The target is a WGR domain-containing protein from a marine sediment metagenome, possibly just one domain of it.

Target sequence, whose residues carry no prefix: MTRLVVCRASETDTGNHYHREGEKRFYVTIIRDTRVGFLLGPYSNHQEAVDHVEHGRKLATGADFWADFDSFGTVSLPAEVSKRTVFGS

Starting antibody Fv, with heavy (H:) and light (L:) chains each numbered sequentially: VH: EVQLVESGGGLVQPGGSLRLSCAASGFSLSSAGMHWVRQAPGQGLEWVAYIGRYQDYTSYADSVKGRFTISADTSKNTAYLQMNSLRAEDTAVYYCARNSFYYSGGRRTTFMDYWGQGTLVTVSS VL: DIQMTQSPSSLSASVGDRVTITCRASQSIGNYLAWYQQKPGKAPKLLIYSASTLQSGVPSRFSGSRSGTDFTLTISSLQPEDFATYYCQQNGGYRGEWTFGQGTKVEIK

Predicted structure:
């Protein structure tokens, strides 16, 4: 069984109104304890990321038994920030 | 209160099939995974199978791979163990047990916090 | 494959005795070990998880510890209701597999 590496995200955008100047990119995320991993993306709109959350979850749970206990969701980042994802887009 | 009730045990011939059920109450199977654990007469506990809370992760002991299938129906809040190609060594009391986990400070483990009372499967000619 | 070796297979002790049961893993499993108690004709009951954390409702006379791949369950003062068989169980830490030790039967003299 493959183990996922989940890292603390220092660039997660949770208050993007005050610094929004450019486009946003959207990602599917896994949250494990206090750490955020990037599973899929980038996507150009929020709904596209939302539509991939279940796919990301299935990929994660297939690769890592412990993902069964994690939370899954989405995050937006400024377009100039690039995150590598575990499973691509 | 959390309760697990197994059913479906009985006498079956070698090579036969049987389906066990584990009806859960007091929690939703969508919130917790489930184990099957068996105990042959006079013997210790042997883990058999696990299904995750999202029902798309399963795992099996080597002794049952290819013959047993764990599944769950969250609308009925019931887990199942389909047992095919049964052998004499599969004779045991079969328990279902709820999976729980501890996850703090980089430490994580799973354990079986609630158990049913078991159902007996006897495989004999 | 992770093997769990419990010792002793059985023991006899008097009420009030300190009882120690050992479980050795065939490879490193971190703190991913639980202890269960089973009385005749009953389902197992969780005592300890994560090697040393007591489950809610378990008396404080039970404790667990780890040294490398050796794990110990201790009953500081054996009570009549502690007559049972005890099992350790591991989950390998990173894998979805679970293995029980063979059990230790505790009998009261």
């Amino acid at each position: 069984m493959t183990r996922l590496v989940v890292c603390r995200a220092s660039e997660t955008d949770t208050g993007n109104h005050y610094h929004r100047e450019g486009e946003k990119r959207f990602y599917v995320t896994i949250i494990r304890d206090t750490r955020v991993g990037f599973l899929l993306g980038p996507y150009s709109n929020h709904q596209e990321a939302v539509d991939h959350v279940e796919h990301g979850r299935k990929l994660a749970t297939g690769a890592d038994f412990w993902a069964d206990f994690d939370s899954f969701g989405t995050v937006s980042l400024p377009a100039e920030v690039s995150k590598r994802t575990v499973f691509g887009s | 209160e959390v309760q697990l009730v197994e059913s479906g045990g009985g006498l079956v011939q070698p090579g036969g099939s049987l389906r066990l059920s584990c009806a859960a109450s007091g929690f939703s199977l969508s919130s917790a995974g489930m184990h099957w654990v068996r105990q042959a007469p006079g013997q210790g506990l042997e883990w058999v199978a696990y299904i995750g809370r999202y029902q798309d992760y399963t795992s099996y002991a080597d002794s049952v791979k290819g013959r047993f299938t764990i599944s769950a129906d969250t609308s009925k809040n019931t887990a199942y163990l389909q047992m095919n190609s049964l052998r004499a060594e599969d004779t045991a009391v079969y328990y279902c047990a709820r999976n729980s986990f501890y996850y703090s400070g980089g430490r994580r483990t799973t354990f079986m916090d609630y158990w049913g009372q078991g159902t007996l499967v006897t495989v004999s000619s | 494959d992770i093997q769990m070796t419990q010792s002793p297979s059985s023991l006899s002790a008097s009420v009030g005795d300190r009882v120690t049961i050992t479980c050795r893993a065939s490879q490193s499993i971190g703190n991913y070990l639980a202890w269960y108690q089973q009385k005749p004709g009953k389902a197992p009951k969780l005592l300890i998880y994560s090697a040393s954390t007591l489950q809610s409702g378990v008396p404080s006379r039970f404790s667990g510890s780890r040294s490398g791949t050796d794990f110990t369950l201790t009953i500081s003062s054996l009570q009549p209701e502690d007559f049972a068989t005890y099992y350790c169980q591991q989950n390998g830490g990173y894998r979805g597999e679970w293995t029980f030790g063979q059990g230790t039967k505790v009998e009261i003299k």

All structures and binding changes here are a computer model's predictions, not experimental observations.

Q: The template, our best design so far, is initially the starting Fv. Its H:Y50, in CDR-H2, rests against F65 and hydrogen-bonds to D68, both helical target residues. How does the replacement H:Y50E affect binding strength?

A: Predicted strength decreases sharply, and the mutant cannot be placed reliably. Glutamate probably suffers from bringing negative charge near D68 and the hydrophobic F65.

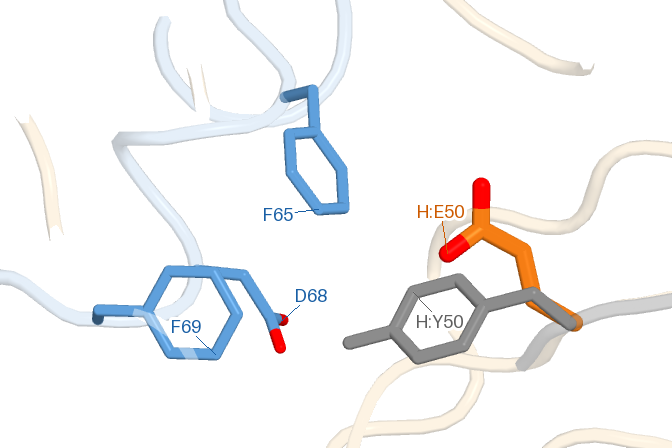
H:Y50E overlaid on the template's pose near F65, D68 and F69, with the old side chain gray, the new one orange and target residues blue. Here and below, any dashes link polar atoms that lie close in one sampled model; the text follows the consensus of the predictions, so the two can differ.

Q: H:G52, also in CDR-H2, just grazes D68. What follows from H:G52H?

A: Decline, and a steep one in the model. No dependable pose emerges. Glycine has no side chain, so a ring may simply not fit here.

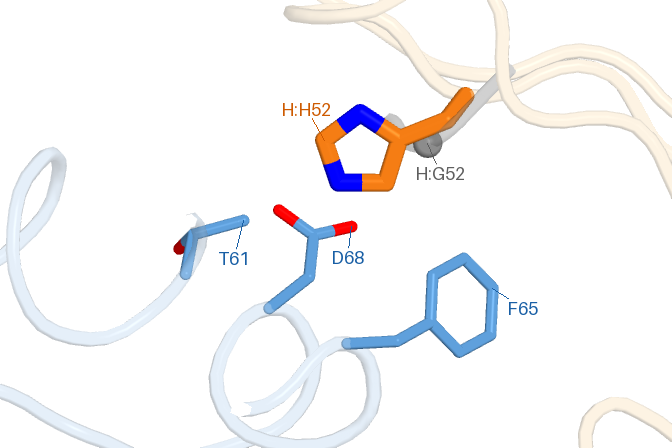
H:G52H with the target's T61, F65 and D68.

Q: H:F101, in CDR-H3, lies against F69, and H:G52 sits by D68. What happens to binding with H:G52Y/H:F101L?

A: It is predicted to deteriorate badly, leaving the pose uncertain. Another ring at H:52 could explain this, so we cannot judge the leucine separately.

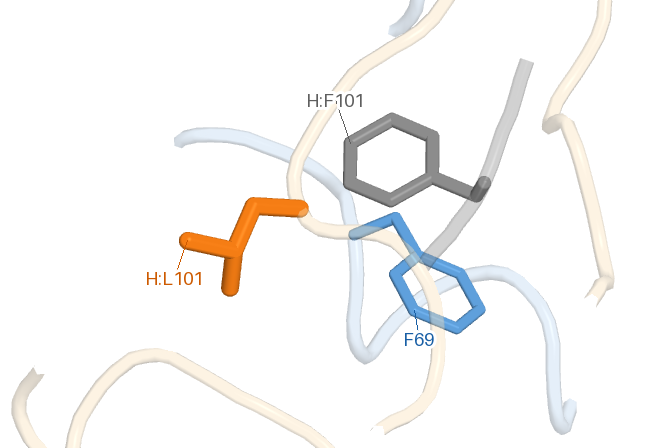
H:F101L overlaid on the template's pose beside F69.

Q: True or false: H:Y50T, which removes the tyrosine touching F65 and D68, changes binding very little.

A: True, by prediction, and the template stays. Threonine makes no stable target contact, but the backbones of H:Q55 and H:D56 gain hydrogen bonds to D68. The loop's adjustment may compensate for the missing ring.

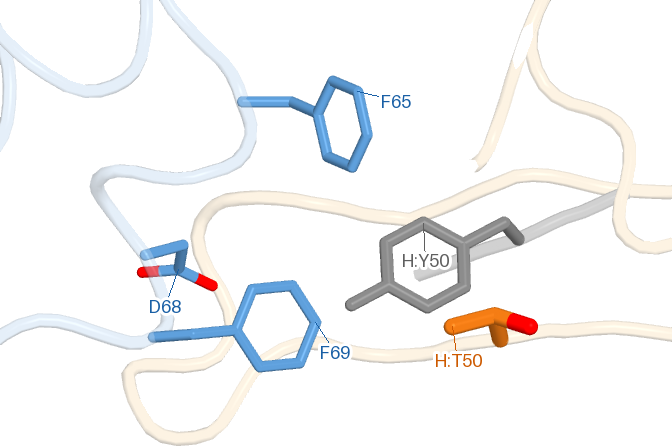
H:Y50T with F65, D68 and F69.

Q: Is H:Y50N, at the same spot beside F65 and D68, an improvement or a regression?

A: A predicted regression, with no trustworthy pose. The contacts do not explain why asparagine fails where threonine is tolerated.

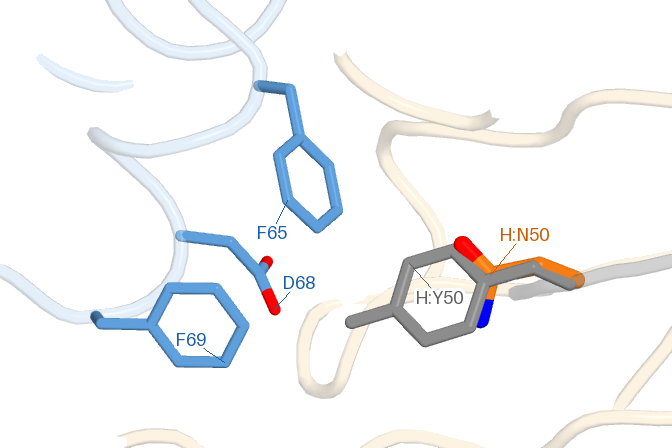
H:Y50N overlaid on the template's pose near F65, D68 and F69.

Q: In CDR-H3, H:F101 meets F69, while H:T110 meets W66 and F69. Identify the impact of H:F101W/H:T110Y.

A: Computed binding strength falls greatly, and the placement becomes unclear. Enlarging both side chains may overcrowd this aromatic patch, though either could be responsible.

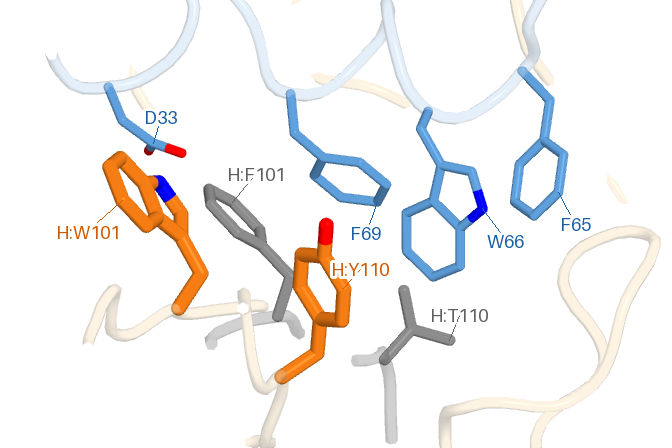
H:F101W/H:T110Y with D33, F65, W66 and F69.

Q: H:Y50F removes only the hydroxyl from the tyrosine contacting F65 and D68. What is the consequence?

A: None, to a close approximation in the model, so the template stands. The ring still meets F65, and the lost hydrogen bond to D68 appears dispensable.

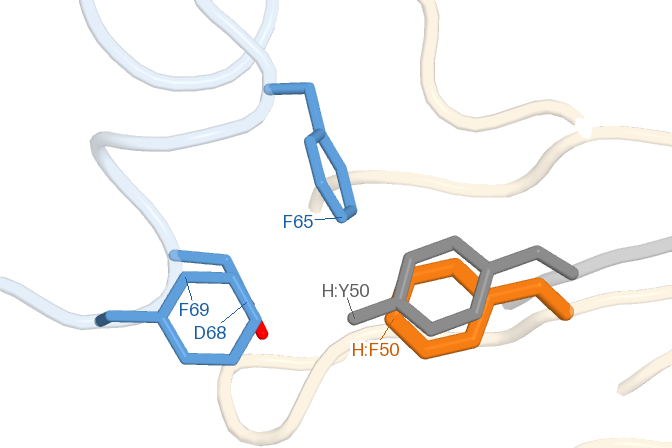
H:Y50F with F65, D68 and F69.

Q: H:D56, in CDR-H2, forms a salt bridge with R57, and H:G52 brushes D68. What happens with H:G52H/H:D56E?

A: Modelled binding deteriorates severely, without a credible pose. H:G52H did the same alone, so we learn little about the glutamate.

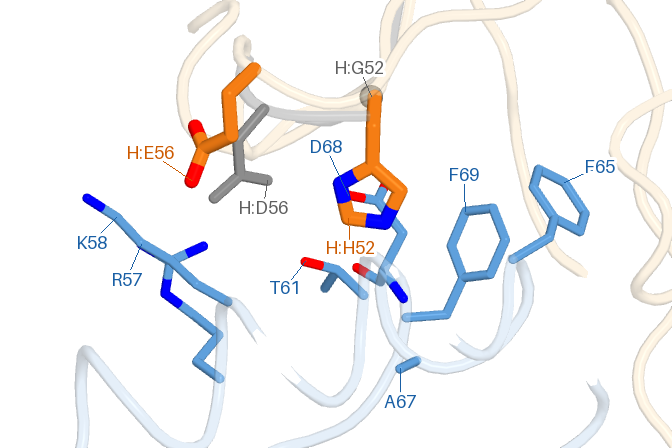
H:G52H/H:D56E overlaid on the template's pose near R57, K58, T61, F65 and D68.

Q: True or false: H:F101Y, adding a hydroxyl to the ring that meets F69, makes little difference.

A: True, as computed, and it is not adopted. Tyrosine keeps the F69 contact, which is probably what matters. Nearby, H:R108 gains a salt bridge with D70 while H:Y103 leaves the target's R32.

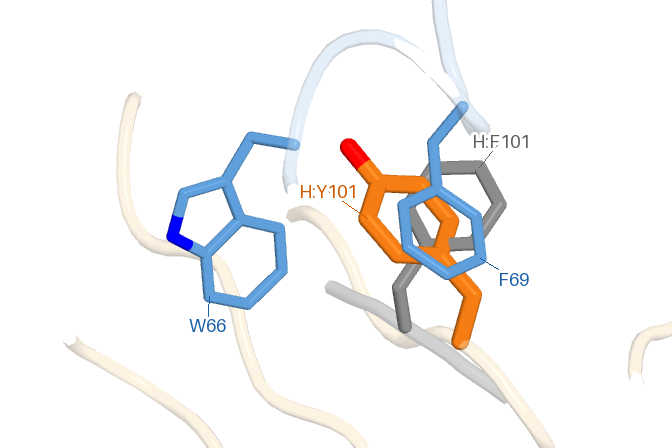
H:F101Y with W66 and F69.

Q: H:Y103, in CDR-H3, leans on R32 in a target strand. Is H:Y103D an improvement or a regression?

A: A regression in the model, with the pose in doubt. An acid might seem suited to arginine, but D33 and D70 are also close and may repel it.

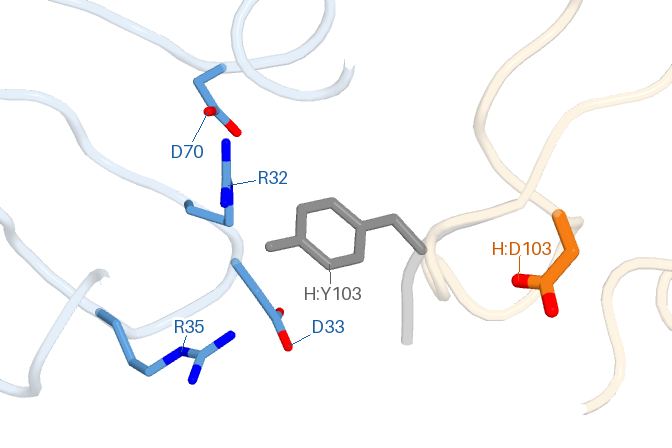
H:Y103D overlaid on the template's pose near R32, D33, R35 and D70.

Q: H:R53, in CDR-H2, hydrogen-bonds to D68 and the backbone of D70, and H:T110 touches W66 and F69. How does H:R53H/H:T110M affect binding strength?

A: Predicted strength decreases, and no firm pose is found. Histidine may lack arginine's reach, or methionine may be too long.

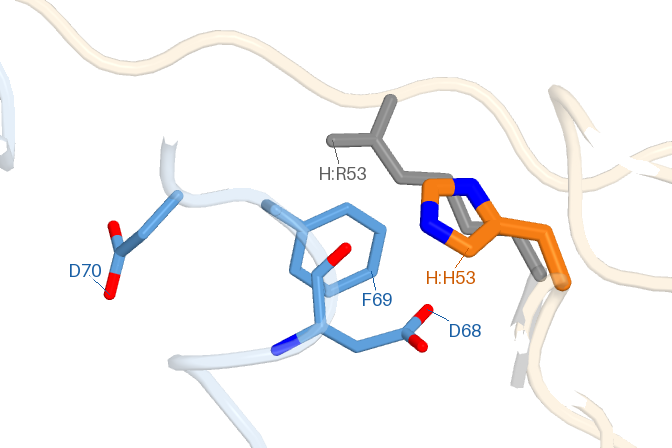
H:R53H with D68, F69 and D70.

Q: In CDR-H3, H:T109 skims W66, and H:T110 presses on W66 and F69. Describe the effect of H:T109G/H:T110F.

A: Decline, predicted to be large, with the placement unresolved. A ring at H:110 may again cause crowding, although glycine could also loosen the loop.

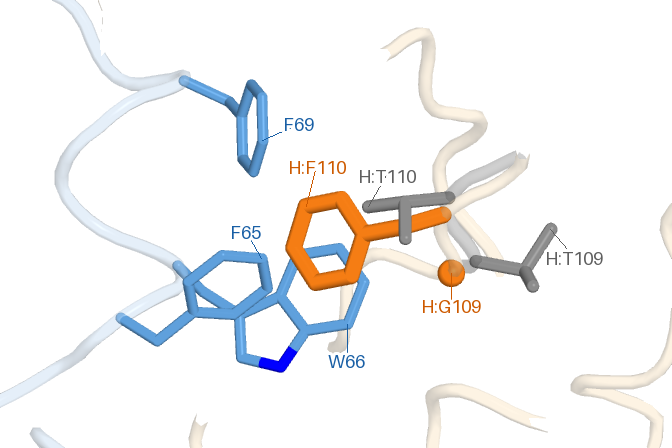
H:T109G/H:T110F overlaid on the template's pose near F65, W66 and F69.

Q: H:Y50 contacts F65 and D68, whereas L:R95, in CDR-L3, has no persistent target contact. What happens with H:Y50D/L:R95K?

A: Binding is expected to deteriorate, and the pose is unreliable. Another acid near D68 is the likelier cause, but the lysine is not tested alone.

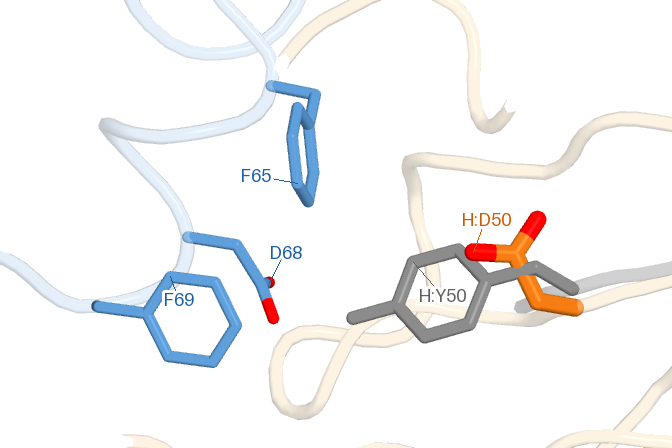
H:Y50D with F65, D68 and F69.

Q: L:W98, in CDR-L3, sits against F65. True or false: L:W98F changes binding very little.

A: False; predicted binding improves, and this mutant becomes the template. Phenylalanine still meets F65. H:R53 now nestles against D68, H:Y54 reaches T61, and H:D56 gains a salt bridge with K58. Hydrogen bonds from H:Y50 to D68 and H:R53 to D70 disappear, as does H:Y103's contact with R32. The smaller ring may let the helix settle closer to CDR-H2.

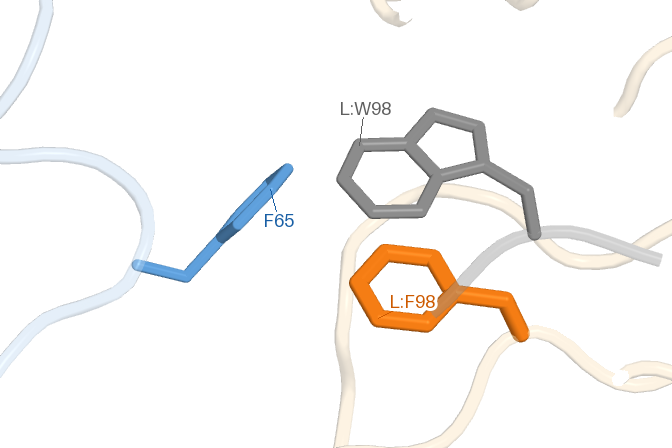
L:W98F beside F65.

Q: H:G52 lightly contacts D68, and H:G106, in CDR-H3, lightly contacts D33. Is H:G52S/H:G106K an improvement or a regression?

A: A large predicted regression. Serine presses against D68, while lysine still only grazes D33. H:Y54 and H:D56 lose their packing with T61, and the K58 salt bridge goes. Even a small side chain at H:52 may displace the loop, though the lysine could share the blame.

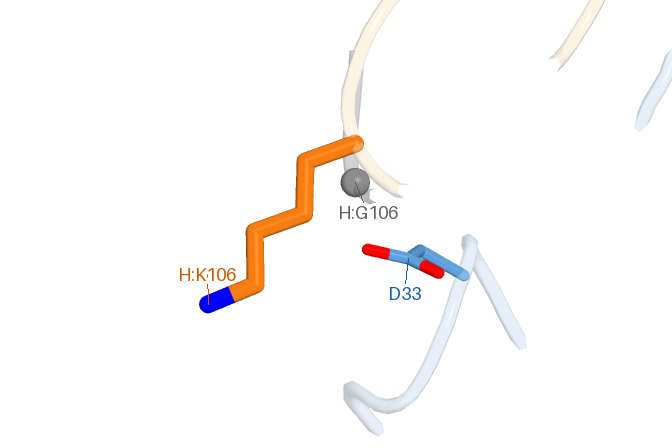
H:G106K beside D33.

Q: In this template, H:D56 forms salt bridges with R57 and K58 and both touches and hydrogen-bonds to T61. H:T110 lies against F65 and W66. Identify the impact of H:D56E/H:T110V.

A: Computed binding strength increases, and both replacements enter the template. Glutamate lies along K58 and T61 without the salt bridges, and valine contacts W66 and F69. Valine keeps threonine's shape but swaps its hydroxyl for a methyl, which plausibly suits these rings. Neither replacement can be credited alone.

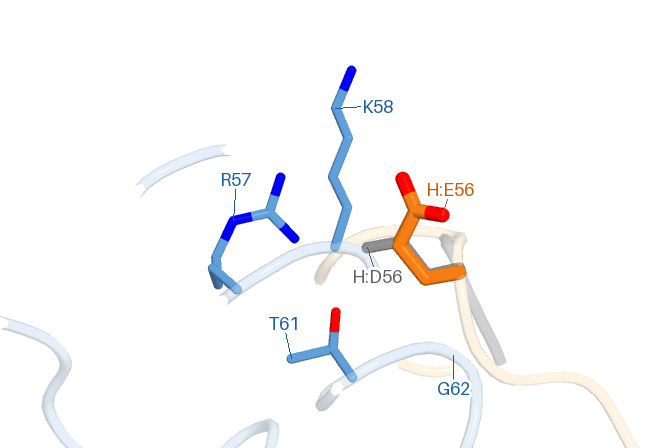
H:D56E with R57, K58, T61 and G62.

Q: H:V110 touches W66 and F69, and L:F98 touches F65. What follows from H:V110L/L:F98W?

A: Decline, and the predicted loss is large. Leucine reaches F65, W66 and F69, but the pose shifts and tryptophan scarcely meets F65. Hydrogen bonds to D68 and D70 form, while packing is lost between H:Y50 and F65, H:R53 and D68, and H:Y54 and T61. The added bulk probably levers the helix out of place.

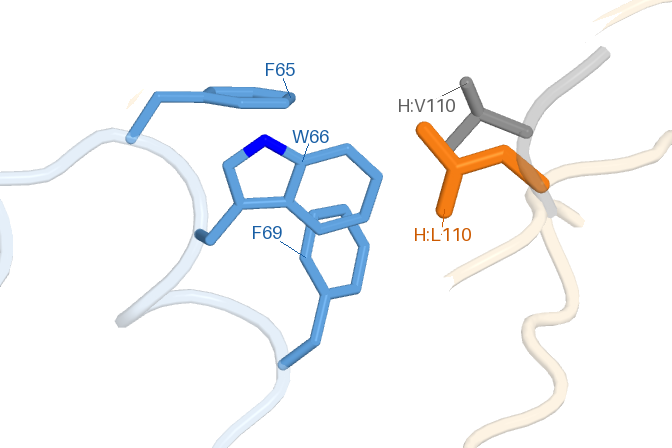
H:V110L with F65, W66 and F69.

Q: L:Y32, in CDR-L1, rests on W66, and the backbone of L:G92, in CDR-L3, hydrogen-bonds to it. What happens with L:Y32L/L:G92D?

A: Binding is predicted to improve, and both replacements are kept. Neither new residue holds a lasting target contact. Instead, L:Y94 comes to lie against W66, while H:Y57 loses touch with A63. The benefit may be indirect, through rearrangement of the light-chain loops.

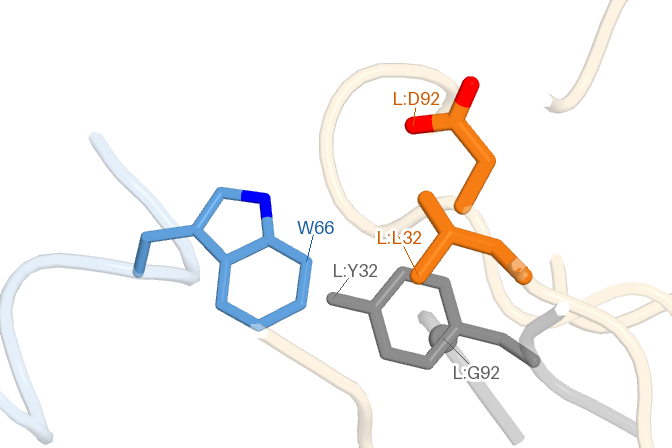
L:Y32L/L:G92D near W66.

The best design carries H:D56E/H:T110V/L:Y32L/L:G92D/L:W98F. It is predicted to bind far better than the starting Fv, with a confidently modelled interface.

Final sequence: VH: EVQLVESGGGLVQPGGSLRLSCAASGFSLSSAGMHWVRQAPGQGLEWVAYIGRYQEYTSYADSVKGRFTISADTSKNTAYLQMNSLRAEDTAVYYCARNSFYYSGGRRTVFMDYWGQGTLVTVSS VL: DIQMTQSPSSLSASVGDRVTITCRASQSIGNLLAWYQQKPGKAPKLLIYSASTLQSGVPSRFSGSRSGTDFTLTISSLQPEDFATYYCQQNDGYRGEFTFGQGTKVEIK

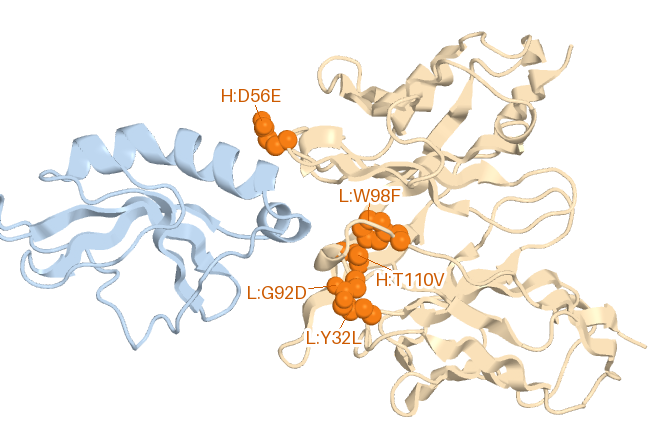
The final complex, with the target pale blue, the binder pale orange and side chains that differ from the start as orange spheres.

So what does this target want? The predictions favor close-fitting, largely hydrophobic cover for F65, W66 and F69. Rings at H:Y50, H:Y57 and L:F98 meet F65, L:Y94 meets W66, and H:F101 meets W66 and F69. Compact H:V110 lies against the whole patch. Phenylalanine is preferred over tryptophan at L:98, while either phenylalanine or tyrosine serves at H:50 and H:101. Threonine is also tolerated at H:50.

Around that patch, the favored design uses long polar and aromatic side chains. H:R53 holds D68, H:Y54 spans R57, T61 and D68, and H:E56 lies along K58 and T61. H:Y103 meets D33, and H:R108 forms salt bridges with D33 and D70 despite the like charge of nearby R32.

The predictions argue against acids at H:50 and H:103, asparagine at H:50, and replacing the glycine at H:52. They also discourage anything larger than valine at H:110, although those replacements always come paired with others. Overall, they appear to reward a snug fit more than extra bulk or any single hydrogen bond.